Reshaping a minibinder against a NUMOD4 HNH endonuclease

A phenylalanine in one of the target's helices stands out at this site, met by both helices of the starting binder. The target is a NUMOD4 motif-containing HNH endonuclease from Bacteroidales, possibly just one domain of it, and the binder has 84 residues.

Target sequence: SFYLYLQYKTRLQRKYKIKTMKPAYNRSKIMRNADFLDGEIWSPVKGLEDLYMVSNMGRVYSLPRYKRVNVFNKANITRLENGRILKGRPDKNGYLQVDLWDHDSKVIKYKVHRLVASAFIMNPDNKPQVNHINGVKSDNRVDNLEWVTAKENIAHAIRTGLSVWSKIV

Starting binder: MRPYEIDVTVNGKEILSHPEFKSGDEKEFELEFEGLKIRARFRFEPGKGSIAEALEEAVEEIKKKYPDIDAQELFRVLLFGVML

In silico complex, binder last:
């Protein structure tokens, strides 16, 4: 919950004596300021860095881009596609996913929790799965995510009283 | 295009720096971690790469000089400093 998150933040600041010496003035020049939430930071999506951003709060942004439109008479025109937040939709297992277009205009489905973890969480052991610590698959904030093995994921589900069917993930 | 970058000083000594890191959208913060005084400057202008890659570079350089540190926890604490 938000209350537990605030307690966690206060504990970390006290434990590590974290002190801001110079706050940021601008968070990003690529995105409009109206799209930011308080405390939200954005990182490029790996492999699609000029096309998509992902935030620590589990949001995905399609960056503005110029796109050539082929016409019948071969006179190509360039159109500006405005930036926007992508809403995403749950898959059959409840994981939020988005459709992202690569540079070849191929559509690839990405799980939002994996995008967040890849952008913000170190994975030196190359663990294959991303777990939602509180068990809420729509809560893709970075502090609710962890890289895990399948074995670790099953153990977490058992400890937290989630489904013994966690192996279906 | 330049990736996200972080400059780090540990106990007053520069461990990682990016001399072309000039100005603009950056944050400075400091913290204490396992007896080390760490000062960081993080640049918010995105480029090629990710925030995780920038912070991992910093953690790796610190670990070269302080091999017994908890690298995973240091990464989390640095990320928290960026987000704060």
């Amino acid at each position: 919950s938000f209350y537990l998150y605030l307690q966690y933040k206060t504990r970390l600041q006290r434990k590590y004596k974290i002190k801001t010496m110079k706050p940021a003035y601008n968070r990003s020049k690529i995105m409009r300021n109206a799209d930011f939430l308080d405390g939200e930071i954005w990182s490029p999506v790996k492999g699609l860095e000029d096309l998509y951003m992902v935030s620590n709060m589990g949001r995905v942004y399609s960056l503005p881009r110029y796109k050539r439109v082929n016409v019948f008479n071969k006179a190509n025109i360039t159109r500006l596609e405005n930036g926007r937040i992508l809403k995403g939709r749950p898959d059959k297992n409840g994981y939020l996913q988005v459709d992202l277009w690569d540079h070849d205009s191929k559509v690839i489905k990405y799980k939002v929790h994996r995008l967040v973890a890849s952008a913000f969480i170190m994975n030196p052991d190359n663990k294959p799965q991303v777990n939602h610590i509180n068990g809420v698959k729509s809560d893709n904030r970075v502090d609710n995510l962890e890289w895990v093995t399948a074995k670790e994921n099953i153990a977490h589900a058992i400890r937290t009283g989630l489904s013994v069917w966690s192996k279906i993930v | 295009m330049r990736p996200y970058e972080i400059d780090v000083t540990v106990n007053g000594k520069e461990i990682l720096s990016h001399p072309e890191f000039k100005s603009g959208d950056e944050k400075e913060f400091e913290l204490e971690f396992e007896g080390l005084k760490i000062r960081a400057r993080f640049r918010f202008e995105p480029g090629k790469g990710s925030i995780a890659e920038a912070l991992e570079e910093a953690v790796e350089e610190i670990k070269k000089k302080y091999p017994d540190i908890d690298a995973q926890e240091l990464f989390r604490v640095l990320l928290f400093g960026v987000m704060l």

That phenylalanine is the target's F120. Nearby, the binder's second strand pairs with the target backbone from Y16 to K22. Every structure and every change in binding here is computed, not measured. Each variant is made from the current lead, at first the starting binder, and compared with it.

1. What does F44I+E45I do to the binder's third strand? Result: it is predicted to diminish binding. F44 rests against the target's A24 and R27, and E45 forms a salt bridge with its K29. Isoleucine offers neither a ring nor a charge, but the variant has no reliable placement to show which loss matters.

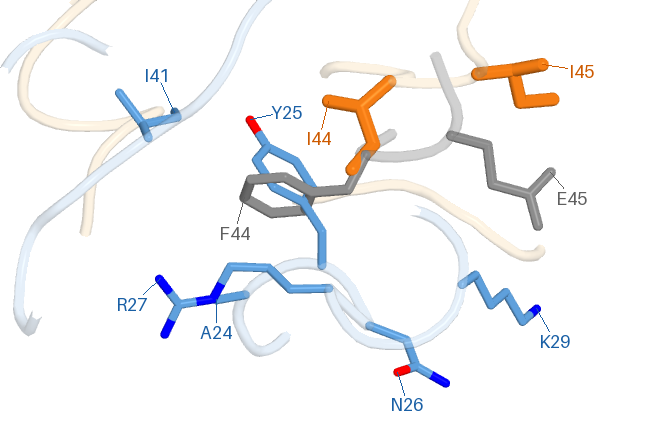
F44I+E45I near target A24, R27 and K29, with old side chains gray, new ones orange and target residues blue. The close-ups each come from a single predicted structure, whose polar contacts are dashed; some don't hold up in repeat predictions, and the text doesn't count them.

2. How does S17T+L79Q fare? Result: it is predicted to boost binding and becomes the current lead. Binder loop position 17 makes no lasting contact either way. In the second helix, L79 leans on target F120, whereas Q79 hydrogen-bonds to target S43 and the A119 backbone. An amide plausibly suits this polar edge, though neither swap is tested alone.

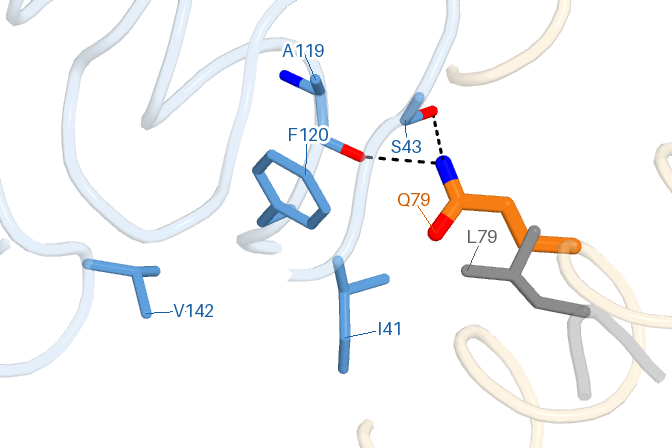
L79Q beside target S43, A119 and F120.

3. And I15L+F80V? Result: this is a better predicted binder, and both swaps carry forward. Binder position 15 stays clear of the target. F80 spans the target's K9, L12, Q13 and I18, while V80 keeps L12 and I18. The binder's E73 and V77 gain packing against target Y16 and I18 respectively, so less bulk may let the helix settle.

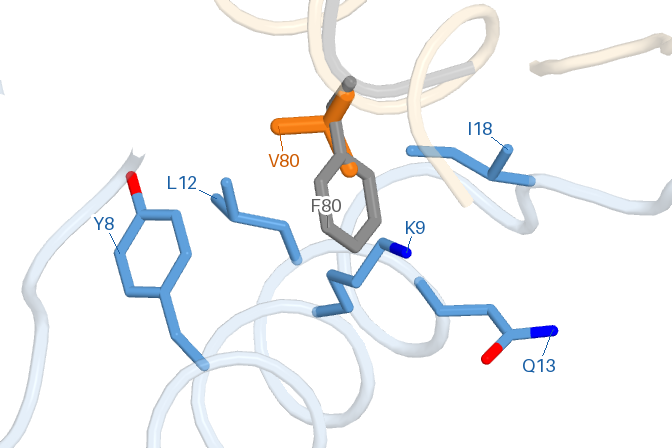
F80V among target K9, L12, Q13 and I18.

4. What follows from R39M+L84F? Result: predicted binding is essentially unchanged, and the current lead stays. On the third strand, R39 only grazes target M21, and M39 has no consistent contact. At the binder's tip, L84 meets target K9 and Q13, while F84 meets Y5, K9 and I41. Binder Q79 loses its bond to target S43, so gains and losses may cancel.

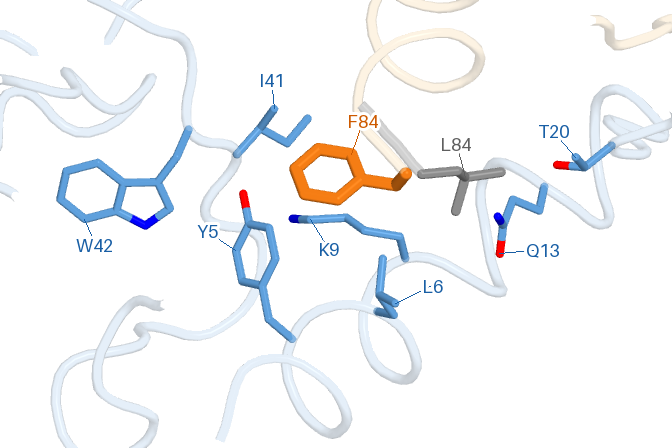
L84F near target Y5, K9, Q13 and I41.

5. Where does L31R+E73D take the design? Result: it is predicted to destabilize the complex. In the pairing strand, L31 covers target I18; R31 instead lies along Y16 and K17, bonding to the Y16 backbone. Binder E73 hydrogen-bonds to and packs against target Y16, but the shorter D73 loses touch. The new bond apparently cannot repay these losses.

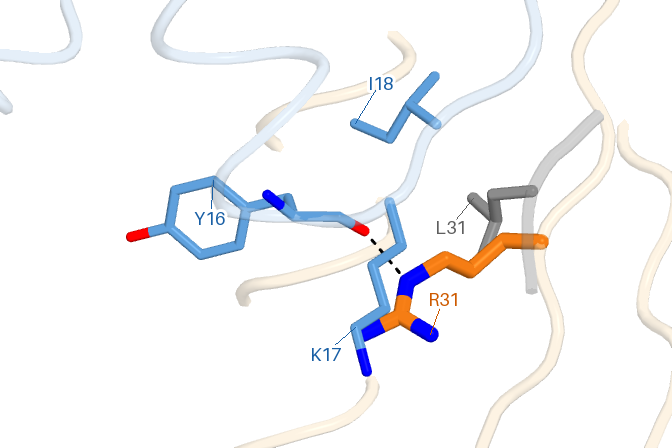
R31 from L31R beside target Y16, K17 and I18.

6. How about L31I+Q79K? Result: predicted binding falls sharply, with no dependable model of the complex. Isoleucine changes the shape of the side chain covering target I18. Lysine lacks the amide with which Q79 bonds to target S43 and A119, and brings charge toward F120. Either could be responsible.

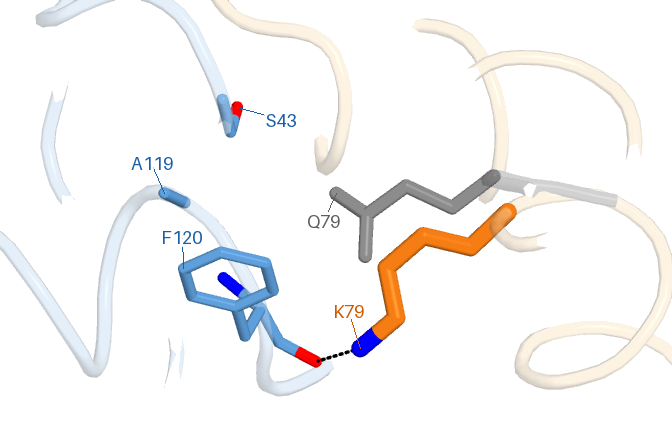
Q79K near target S43, A119 and F120.

7. What is the effect of Q72G+L84I? Result: it is a far poorer predicted binder, and its position on the target is uncertain. Binder Q72 hydrogen-bonds to the backbone of target F120 and M122 and rests on I121. Glycine cannot do this and tends to loosen helices. That seems the likelier cause, though altering L84's fit against target K9 and Q13 may contribute.

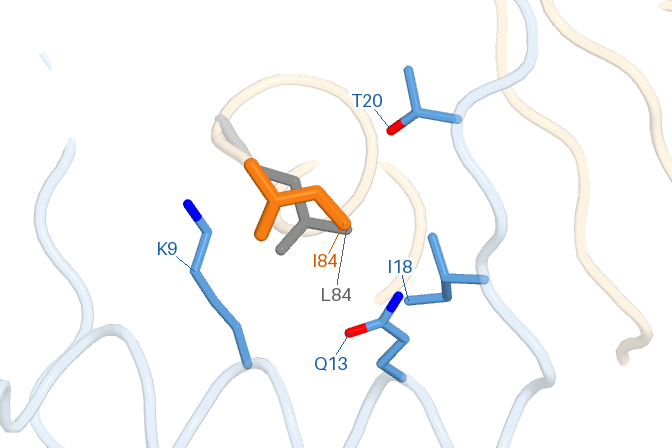
L84I, laid onto the earlier design's pose, near target K9, Q13 and I18.

8. What happens with E14Y+V80F? Result: it is predicted to destabilize the complex greatly. Neither residue at binder position 14 holds a contact. F80 adds target K9 to V80's partners, L12 and I18, but binder E73 and V77 lose the packing gained in variant 3. The ring again appears too bulky.

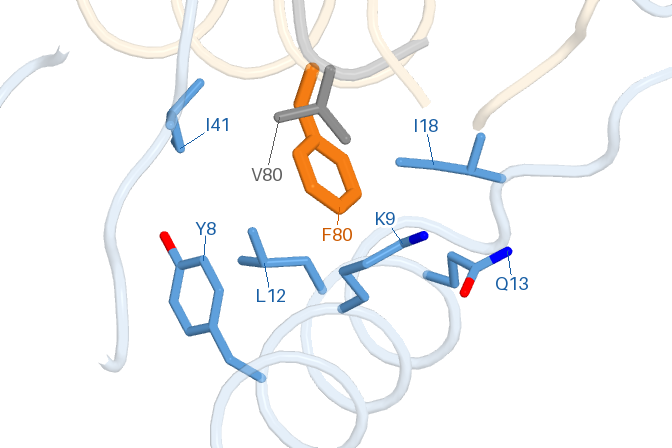
V80F among target K9, L12 and I18.

9. And K13S+E14Y, in one binder loop? Result: it is predicted to boost binding greatly and becomes the current lead. Neither K13 nor E14 engages the target. Now S13 sits against target E49 and D50, while Y14 packs on I30, P44 and M53 and pairs backbones with E49. Binder N11, H18 and F21 also gain contacts, although Q79 loses target S43. Since Y14 finds no partner in variant 8, its docking may depend on the small serine, on V80, or on both.

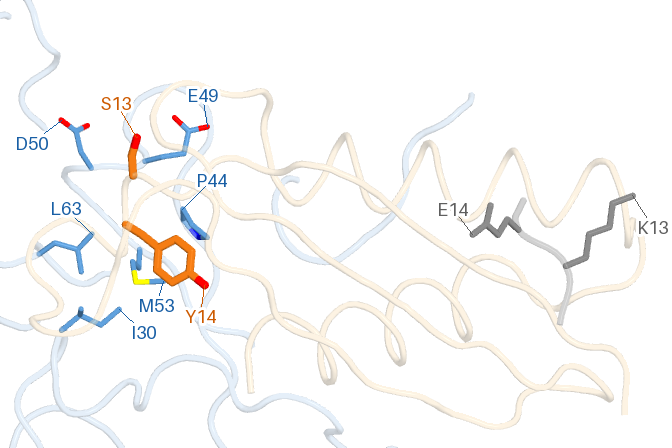
K13S+E14Y near target I30, P44, E49, D50 and M53, with the old binder laid onto the new pose.

10. What comes of F21L+F75L? Result: it is predicted to diminish binding severely. The binder's loop residue F21 lies against target Y25, while L21 merely brushes K29. In the second helix, F75 touches target F120 and M122, but L75 keeps only M122. The binder shifts, and its N11 and S13 leave target E49, suggesting that one or both rings steady it.

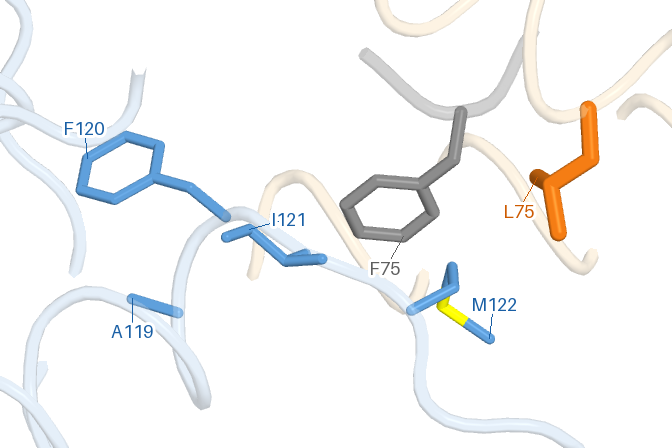
F75L beside target F120 and M122.

11. How does F75N+M83F compare? Result: this is a much poorer predicted binder. Small, polar N75 keeps target M122 but gives up F120. At the end of the same helix, M83 skims target I41 through P44 and M53, while F83 settles on I41. The binder again moves, and its S13 leaves target E49 and D50. Losing the ring at 75 is a plausible shared cause.

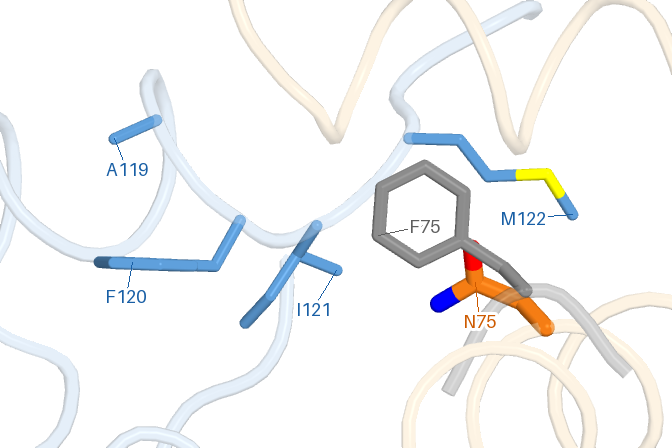
F75N beside target F120 and M122.

12. What does L15I+V77N bring? Result: a large predicted destabilization of the complex. Binder L15, now touching target Y25 and I30, gives way to an isoleucine that meets I41 instead. V77 contacts target Y16 and I18, but polar N77 retains only Y16. The pose changes and binder Y14 loses target I30, so either swap may disturb the hydrophobic fit.

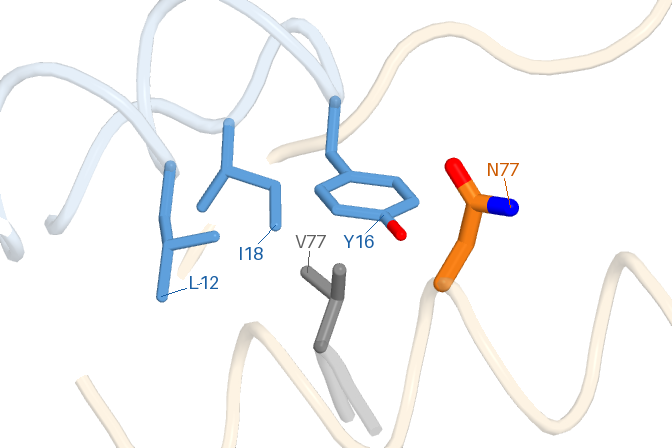
V77N near target L12, Y16 and I18.

13. What about D25E+F75Y? Result: it is predicted to diminish binding. In the second strand, D25 hydrogen-bonds to and rests on target Y25, whereas the longer E25 hardly reaches A24. Y75 preserves F75's contacts with target F120 and M122 and adds a bond to the A119 backbone, though binder A71 loses M122. Keeping a ring may explain why the loss is milder than in variants 10 and 11.

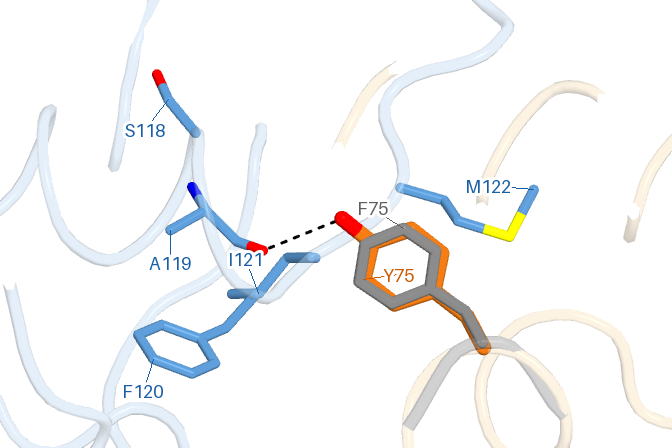
F75Y beside target A119, F120 and M122.

14. How does H18L+D25E perform? Result: predicted binding drops steeply. The binder's loop residue H18 nestles against target Y25, K29 and I30, while L18 holds none of them. E25 again forfeits target Y25, and binder N11 and S13 lose E49. The larger drop than in variant 13 points to the histidine, though the accompanying swaps differ.

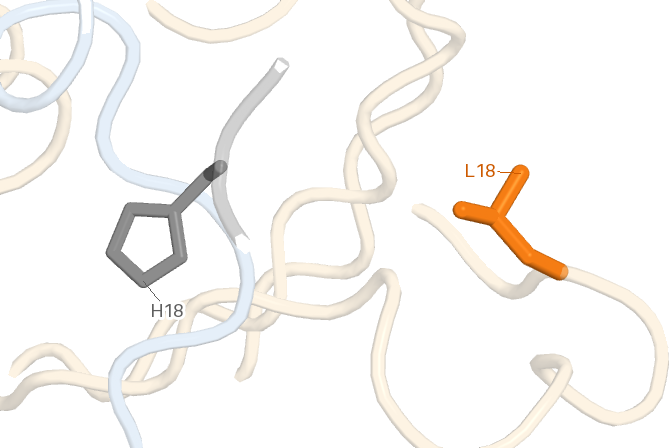
H18L, with the old binder laid onto the new pose and no target residue close enough to draw.

15. What does S13R+S50Y do? Result: it is predicted to destabilize the complex severely, leaving no trustworthy pose. Binder S13 fits against target E49 and D50, and S50, in another loop, against K46. Arginine might seem to suit those acids, but both replacements are bulky and may crowd the interface.

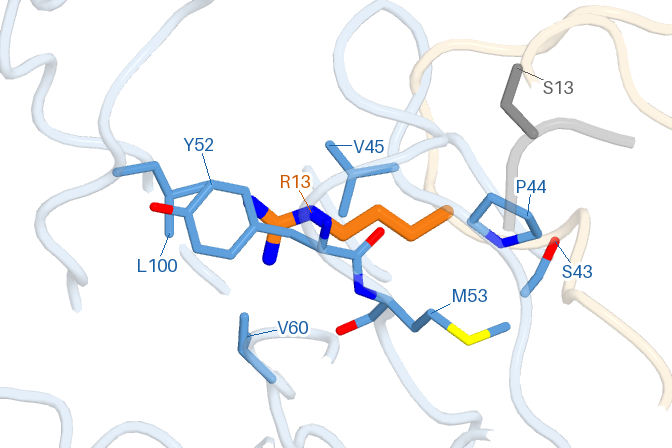
S13R, laid onto the earlier design's pose, near target P44, Y52 and M53.

The best design is variant 9, carrying K13S+E14Y+I15L+S17T+L79Q+F80V. It is a far better predicted binder than the start, with a confidently modelled interface.

Final binder: MRPYEIDVTVNGSYLLTHPEFKSGDEKEFELEFEGLKIRARFRFEPGKGSIAEALEEAVEEIKKKYPDIDAQELFRVLQVGVML

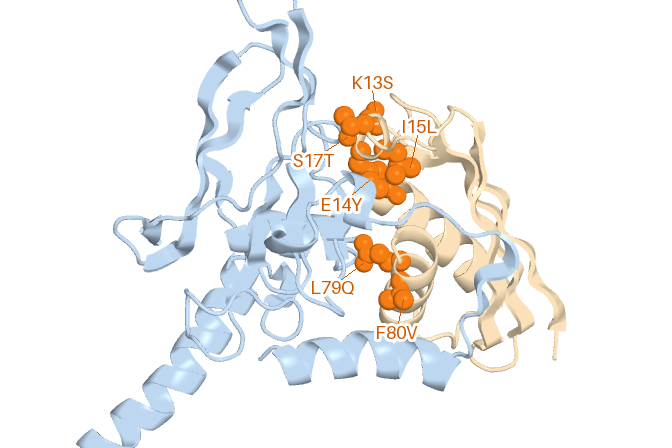
The final complex, with the target pale blue, the binder pale orange and side chains that differ from the start as orange spheres.

What does this target want? With swaps tested only in pairs, the predictions favor a binder strand paired along target Y16 to K22, with leucine at 31 covering target I18. They favor a docked binder loop: small S13 by target E49, aromatic Y14 over target I30, P44 and M53, and L15, H18 and F21 around target Y25, joined by the binder's short D25.

In the binder's second helix, they favor phenylalanine at 75 against target F120 and M122, glutamines at 72 and 79 for the neighboring backbone, E73 reaching target Y16, and compact valines at 77 and 80 by target I18. They disfavor bulk at binder positions 13, 50 and 80, positive charge at 31 or 79, and giving up the rings at 18, 21 and 75.